# Side-chain requirements at a nanobody interface with a Bacillaceae tRNA methyltransferase

## The site and the starting interface

A binder at this site must cover nonpolar side chains spread over several helices while accommodating the charged groups and exposed backbone around them. Burying nonpolar surface is generally favorable, but only if the shapes match and any polar group stripped of water finds another partner. Here the target is a tRNA methyltransferase from Bacillaceae, possibly a single domain of it, and the binder is a 125-residue nanobody.

Target sequence: MKLIQNMVNYKVNIITGAELFKYARQFNVKISREDAEKIADYVRGKQLDIFDDEARSKALKDIAKITSPLTAKEINRVFVLLAK

Starting nanobody: QVQLQESGGGLVQPGSSLRLSCAASGFTNILSQFHWVRQAPGKGPEWVSIIILIFGLTNYATSVKGRFSISRDNPSKTLYLQMNSLRPEDSAVYYCARNDSGRSDVDNVDGFEYRGQGTQVTVSS

Backbone model:
Amino acid sequence: MKLIQNMVNYKVNIITGAELFKYARQFNVKISREDAEKIADYVRGKQLDIFDDEARSKALKDIAKITSPLTAKEINRVFVLLAK
Amino acid sequence: QVQLQESGGGLVQPGSSLRLSCAASGFTNILSQFHWVRQAPGKGPEWVSIIILIFGLTNYATSVKGRFSISRDNPSKTLYLQMNSLRPEDSAVYYCARNDSGRSDVDNVDGFEYRGQGTQVTVSS
Repeated sequence: MKLIQNMVNYKVNIITGAELFKYARQFNVKISREDAEKIADYVRGKQLDIFDDEARSKALKDIAKITSPLTAKEINRVFVLLAK
Repeated sequence: QVQLQESGGGLVQPGSSLRLSCAASGFTNILSQFHWVRQAPGKGPEWVSIIILIFGLTNYATSVKGRFSISRDNPSKTLYLQMNSLRPEDSAVYYCARNDSGRSDVDNVDGFEYRGQGTQVTVSS
């Protein structure tokens, strides 16, 4: 049973840009509102499994392309904490 | 070091309500998960509920869903379990526990971080 992983993956896959930006500010993750919107649009509907190393790595590469390497580094910091 | 201390248990009749508290002191990681786990005499630990702080996401064991509600008061850093419509089978020592791993699961709660002695809930007619 993977209840915790399913809860986290579900939230990640439906998160809005507004929610992502709010959580980012609340937890001192330095991303812009514009990048938050791009990231939320990227992940929506992809059924991303952040606990799968290959899927997570691909998502981070794509995020770096649609935002920046710096933004992707901030997101990776969160992914590492959630997936540890 | 995080300190977790449970309170609010008691002896009540079936159908009653109780609210358990878990006082957290020291540093807490807001990416952490907090759980309620209960253990009846002669039985293994049973997972009851989770809250994941960053998303405010909650979930419950099937046996308590619809009757119990987990919450946290952020200013006081107090975790709560509101227990309604209590039944004799809810009788147990209730523990709050922290877990920082998304790779753990609720069917193996032995690896969770327990710091308190728990609080006894006894539901008896």

All structures and binding changes are computed, not measured. Numbering is sequential along each chain and follows no antibody scheme. Each step is made on the current lead, the best design so far, and compared with it.

Initially, the nanobody's CDR1 loop meets target Phe27 and Leu81. CDR2 covers target Leu3, Ile4, Met7, Lys11, Tyr23 and Phe27, and CDR3 reaches both ends of the target chain.

## CDR1 and CDR3 near the target's termini

Step 1. Due to p.Ile30Pro + p.Gly102Phe, the predicted interaction is reinforced, and this variant becomes the current lead. Proline rests against target Phe27, as isoleucine does. In CDR3, Gly102 offers only a backbone hydrogen bond to target Lys84. Phenylalanine keeps that bond, adds one from its backbone to target Gln5, and lies against target Ile4, Val8, Phe51 and Leu82. Binder Asp105 also gains a hydrogen bond to the backbone of target Ile4. An aromatic ring joining this nonpolar cluster is a plausible source of the gain, although neither substitution is tested alone.

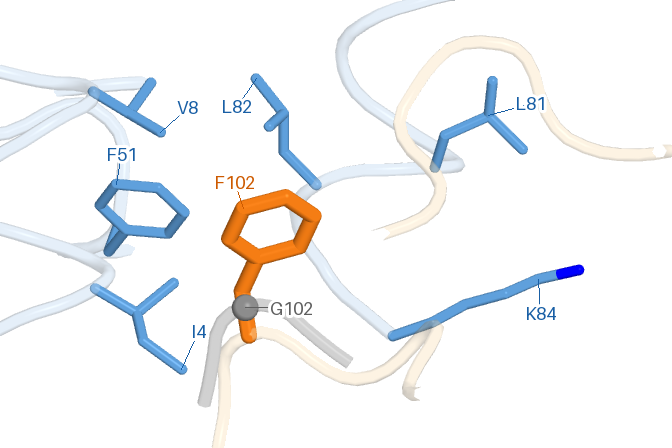
The p.Gly102Phe site, with the old residue in gray, the new side chain in orange, and target Ile4, Val8, Phe51, Leu81, Leu82 and Lys84 in blue. These views use one predicted model apiece and draw its polar contacts as dashes; some don't hold up in repeat predictions, and the text doesn't count them.

## CDR2 and neighboring loops along the target's helices

Step 2. Should p.Ile54His + p.Asn99Ile + p.Val106Leu be made, recognition of the target is predicted to deteriorate sharply, so the current lead stands. Binder Ile54 sits against target Tyr23 and Phe27, whereas the more polar histidine only grazes these rings and Gln26. In CDR3, position 99 loses its faint contact with target Ile4. Leu106 still meets target Leu3 and Ile4, but neighboring binder Asp105 loses its packing with target Lys2 and its hydrogen bonds to the Lys2 and Leu3 backbone. Poorer coverage of the rings and a shifted CDR3 could both contribute.

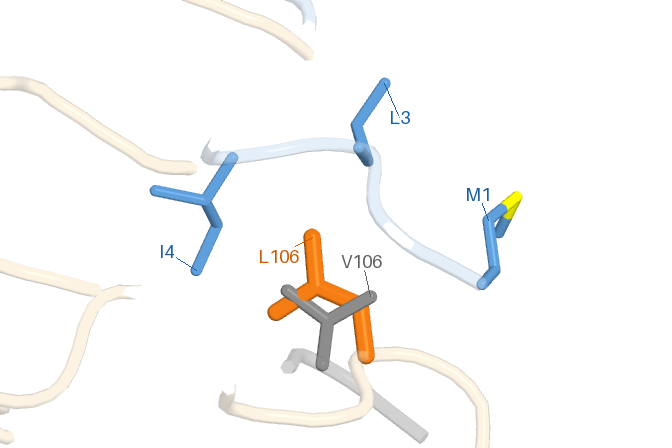
The p.Val106Leu site beside target Met1, Leu3 and Ile4.

Step 3. The mutant p.Ile54Thr is classified as affinity-neutral in the prediction and is not retained. Threonine preserves the contacts with target Tyr23 and Phe27. Like isoleucine, it branches at the β-carbon, which may let it present a similar surface despite its hydroxyl group. Binder Arg103 also ceases to lie near the like-charged target Arg56, without evident benefit.

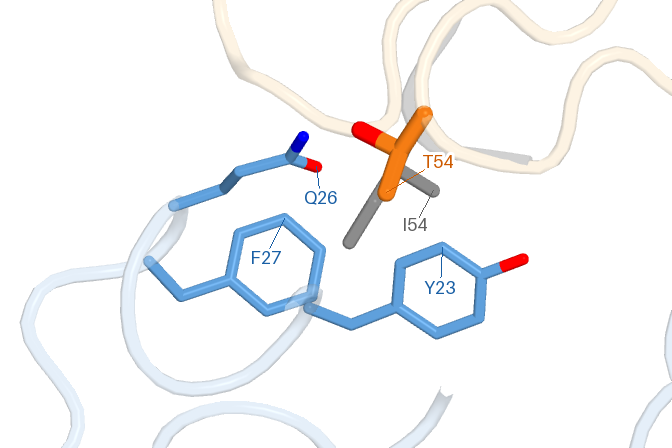
The p.Ile54Thr site with target Tyr23, Gln26 and Phe27.

Step 4. If p.Ile50Tyr is engineered into this binder, the target is expected to find it a looser partner, and Ile50 stays. This CDR2 isoleucine contacts target Ile4 and Met7, while tyrosine contacts Leu3 and Ile4. The larger, rigid ring probably fits less well beside Met7. Binder Asp105 gains contact with target Ile4 and binder Arg103 moves clear of target Arg56, but these changes do not offset the loss.

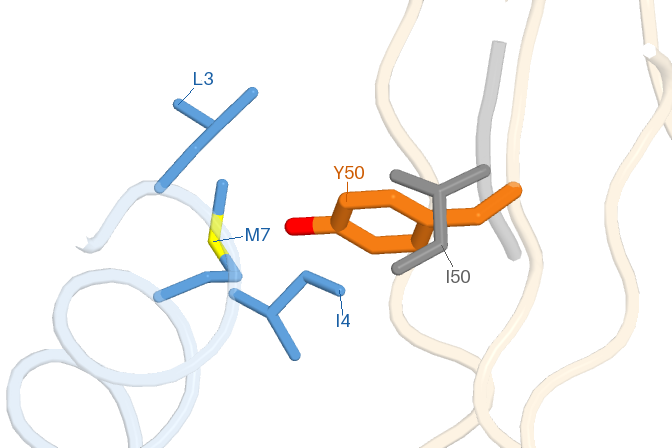
The p.Ile50Tyr site with target Leu3, Ile4 and Met7.

## CDR1 and the edge of CDR2

Step 5. The complex formed by the target and the binder bearing p.Gln33Thr is predicted to be tighter than with the current lead, and the substitution is carried forward. Glutamine lies against target Ile4, which the shorter threonine scarcely reaches. Binder Arg103 gains packing with target Phe51, but binder Leu31 loses target Leu82, and binder Phe102 loses its backbone hydrogen bonds to target Gln5 and Lys84. The contacts do not readily explain the gain, though withdrawing a polar amide from a nonpolar surface may help.

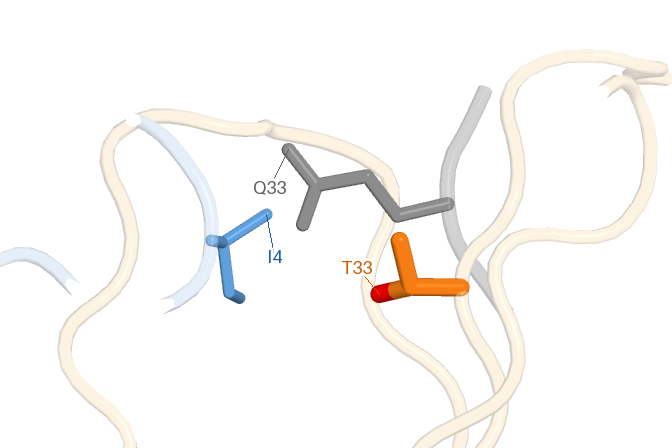
The p.Gln33Thr site beside target Ile4.

Step 6. Due to p.Leu31Ile + p.Leu57Asp + p.Asn99Ser, the modelled interaction is reinforced, and all three enter the current lead. Binder position 31 shifts from target Phe27 and Leu81 to Leu81 and Leu82, in the C-terminal helix. Binder Leu57 lies along target Met7 and Lys11, which aspartate only brushes. Position 99 has no stable contact before or after. A better aliphatic fit at 31 or a negative charge near target Lys11 might help, but the contributions cannot be separated.

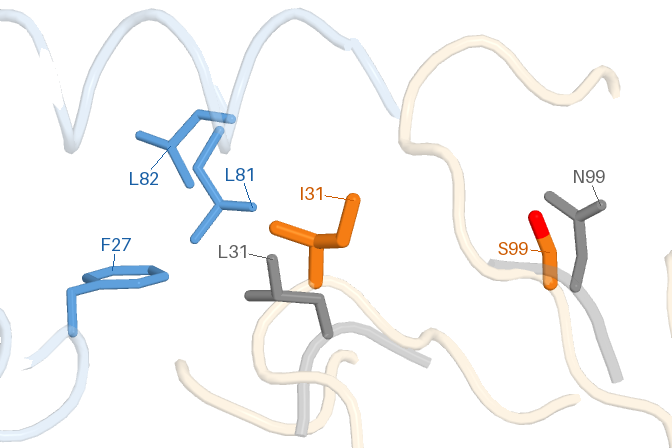
The p.Leu31Ile and p.Asn99Ser sites, shown with target Phe27, Leu81 and Leu82.

Step 7. Should p.Thr33Trp + p.Asp57Trp be made, recognition is expected to deteriorate severely, and the pair is discarded. In the current lead, Thr33 lightly touches target Ile4, and Asp57 does the same at target Met7 and Lys11. The variant cannot be placed reliably on the target, so its contacts are unknown. One or both indole rings may be too bulky to let the surfaces close.

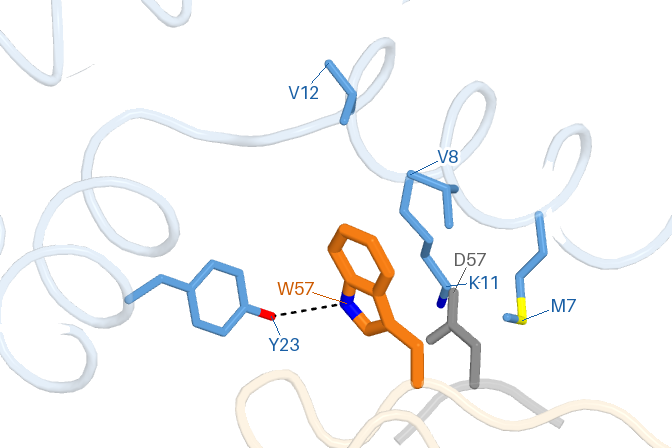
The p.Asp57Trp site with target Met7, Val8, Lys11, Val12 and Tyr23.

Step 8. For the mutant p.Asp57Glu, the computed classification is affinity-neutral, and aspartate remains. An extra methylene turns marginal contact with target Met7 and Lys11 into a salt bridge with Lys11. The attraction may be cancelled by the cost of desolvating and ordering two flexible, charged side chains.

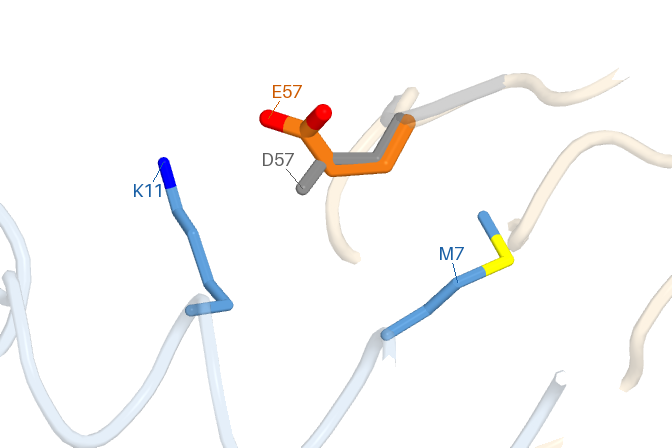
The p.Asp57Glu site beside target Met7 and Lys11.

## The loops around the target's aromatic residues and Met7

Step 9. If p.Pro30Met + p.Ile52Tyr + p.Arg103Ser is engineered into this binder, the target is predicted to find it a far looser partner, and none of the three is kept. In the current lead, Pro30 meets target Phe27 and Ile52 meets target Met7. Binder Arg103 lies against target Phe51 and Lys84 and hydrogen-bonds to the backbone of Phe51 and Ala83. No trustworthy arrangement emerges for the variant. Serine lacks arginine's reach and tyrosine could crowd target Met7, but the loss cannot be assigned to one substitution.

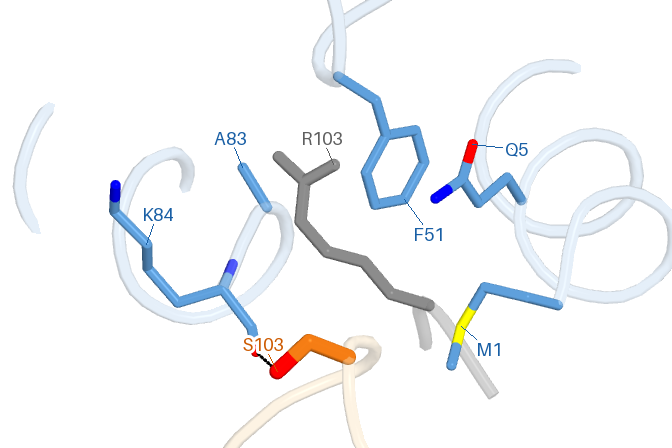
The p.Arg103Ser site with target Met1, Gln5, Phe51, Ala83 and Lys84.

Step 10. The modelled complex with the binder bearing p.Ile54Met is likely no different in strength from that with the current lead, which is retained. Methionine keeps target Tyr23 and Phe27 and exchanges Gln26 for Leu82. Together with the threonine result, this suggests that several side chains serve here, provided they cover the two rings.

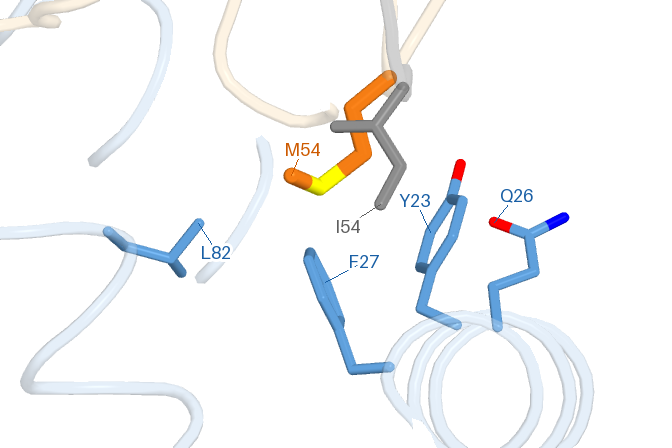
The p.Ile54Met site with target Tyr23, Gln26, Phe27 and Leu82.

Step 11. With p.Asp57Gln, the predicted interaction is undisturbed, and the current lead stands. Glutamine makes fuller contact than aspartate with target Met7 and Lys11 and hydrogen-bonds to the Met7 backbone, while binder Ile31 loses target Leu81. These changes may cancel, or the new bond may simply replace one to water.

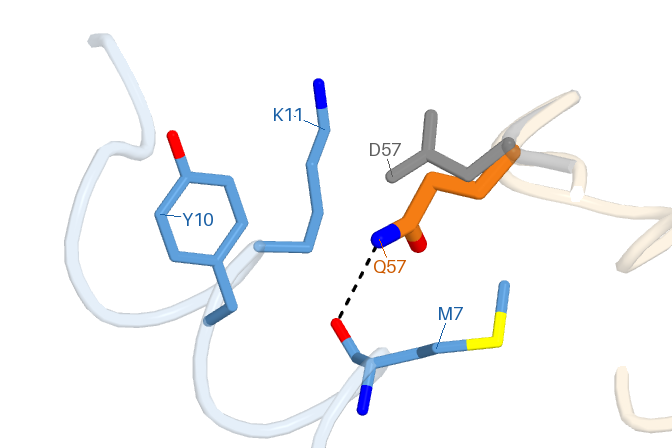
The p.Asp57Gln site with target Met7, Tyr10 and Lys11.

Step 12. Should p.Phe55Tyr + p.Thr58Gln + p.Ser104Asp be made, recognition is predicted to deteriorate, so the set is dropped. Binder Phe55 contacts target Val8, Lys11 and Tyr23, and tyrosine loses Val8. Binder positions 58 and 104 stay in glancing contact with target Met7 and Ile4, respectively. A hydroxyl near Val8 or a carboxylate near Ile4 could be poorly solvated, although neither effect is isolated.

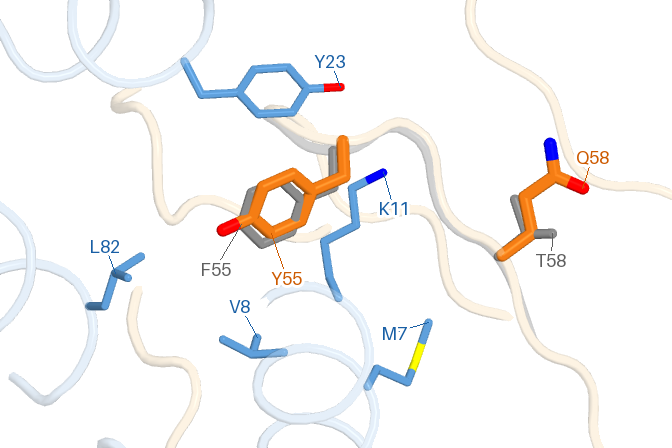
The p.Phe55Tyr and p.Thr58Gln sites with target Met7, Val8, Lys11, Tyr23 and Leu82.

## Aliphatic contacts in CDR3 and CDR1

Step 13. The mutant p.Val106Ile is predicted to be affinity-neutral and is not adopted. Both β-branched residues sit against target Leu3 and Ile4. The added carbon finds no new partner, suggesting that valine already covers the useful surface.

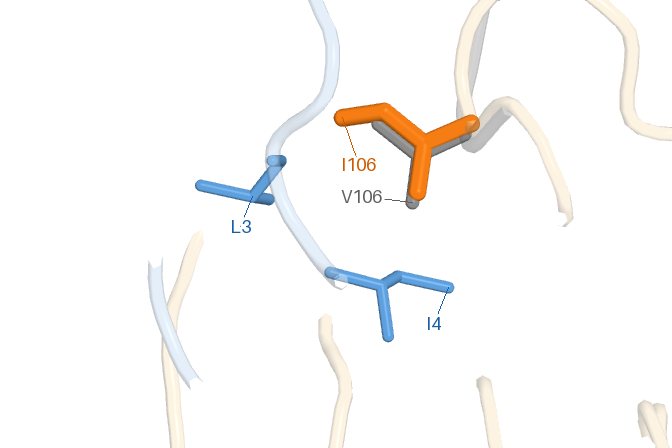
The p.Val106Ile site beside target Leu3 and Ile4.

Step 14. If p.Ile31Val is introduced, the target is expected to find the binder an essentially unchanged partner, and Ile31 stays. Valine keeps target Leu82 and trades Leu81 for Phe27. One nonpolar contact apparently compensates for the other.

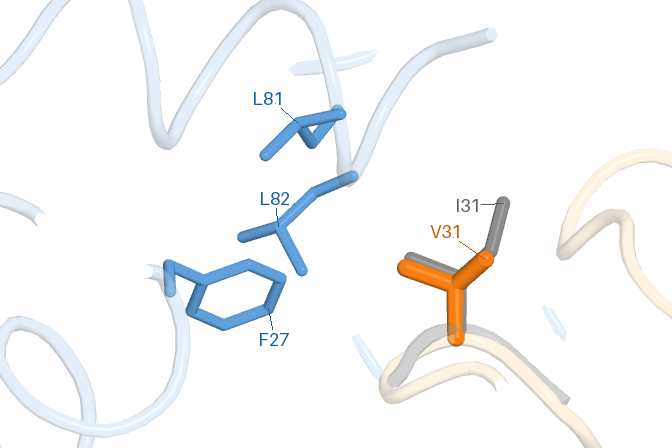
The p.Ile31Val site with target Phe27, Leu81 and Leu82.

Step 15. The complex with the binder bearing p.Pro30Ile + p.Ile31Leu + p.Asp57Gln is computed to be about as tight as with the current lead, which remains in place. Ile30 keeps target Phe27 and adds Gln26, while Leu31 keeps target Leu81 and trades Leu82 for Phe27. Gln57 again lies along target Met7 and Lys11 and bonds to the Met7 backbone. Positions 30 and 31 thus revert to their starting residues without net cost in this combination, suggesting that neither proline nor isoleucine is specifically required.

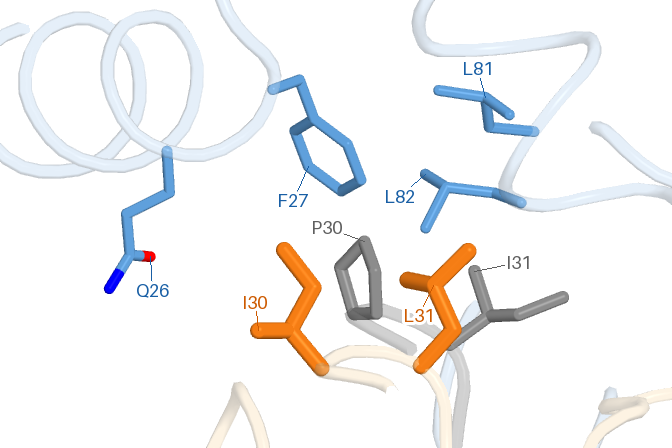
The p.Pro30Ile and p.Ile31Leu sites with target Gln26, Phe27, Leu81 and Leu82.

## CDR3 at the target's N terminus

Step 16. With p.Asp105Glu, the modelled interaction is undisturbed, and the substitution is not kept. In the current lead, Asp105 only skims target Met1, and glutamate makes no persistent contact. There appears to be little here to lose.

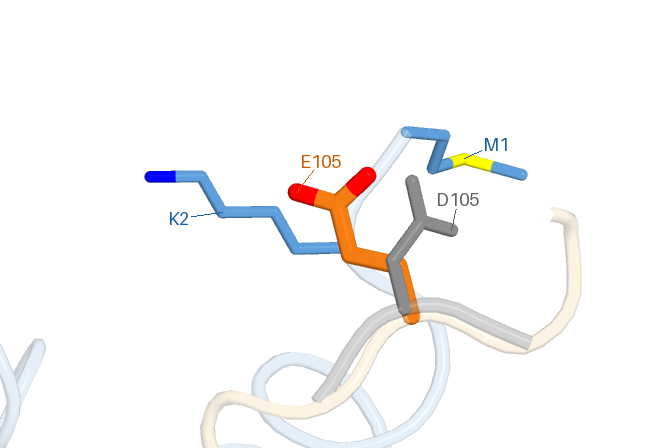
The p.Asp105Glu site with target Met1 and Lys2.

Step 17. Should p.Asp105Met be made, recognition is predicted to continue unaltered, so aspartate stays. Methionine replaces the faint contact with packing against target Met1 and Lys2. Chain ends are often mobile, which may explain why covering this one brings no clear benefit.

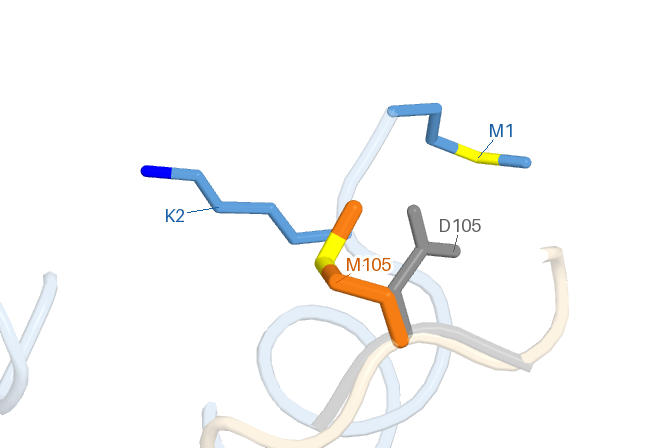
The p.Asp105Met site with target Met1 and Lys2.

## The whole interface

The best design is the one from step 6, carrying p.Ile30Pro + p.Leu31Ile + p.Gln33Thr + p.Leu57Asp + p.Asn99Ser + p.Gly102Phe. Its predicted binding is far better than that of the starting nanobody, and its interface is modelled with confidence.

Final nanobody: QVQLQESGGGLVQPGSSLRLSCAASGFTNPISTFHWVRQAPGKGPEWVSIIILIFGDTNYATSVKGRFSISRDNPSKTLYLQMNSLRPEDSAVYYCARSDSFRSDVDNVDGFEYRGQGTQVTVSS

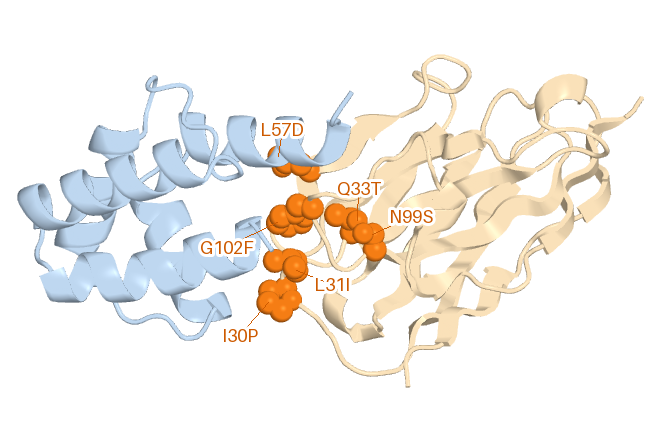
The final complex, with the target in pale blue, the binder in pale orange, and side chains that differ from the start as orange spheres.

The predictions favor a fitted nonpolar surface supported by hydrogen bonds to the target's backbone. In CDR3, aromatic Phe102 spans target Ile4, Val8, Phe51 and Leu82, and valine or isoleucine at 106 covers target Leu3 and Ile4. Binder Ser101 bonds to the backbone of target Lys84, and the long Arg103 reaches that of target Phe51 and Ala83.

In CDR2, aliphatic Ile50 and Ile52 cover target Ile4 and Met7 between them, flanked by binder Asn59 and framework Trp47, while Phe55 meets target Val8, Lys11 and Tyr23. Isoleucine, threonine and methionine serve similarly at binder position 54. In CDR1, positions 30 and 31 accept modest nonpolar side chains, and threonine is favored over glutamine at 33. Extra contacts from binder positions 57 and 105 bring no predicted gain.

The predictions disfavor tyrosine at binder position 50 and paired tryptophans at 33 and 57. They also disfavor the combinations that put histidine at 54, put tyrosine at 55, or remove Arg103 while enlarging residue 52, although the individual substitutions responsible remain unresolved.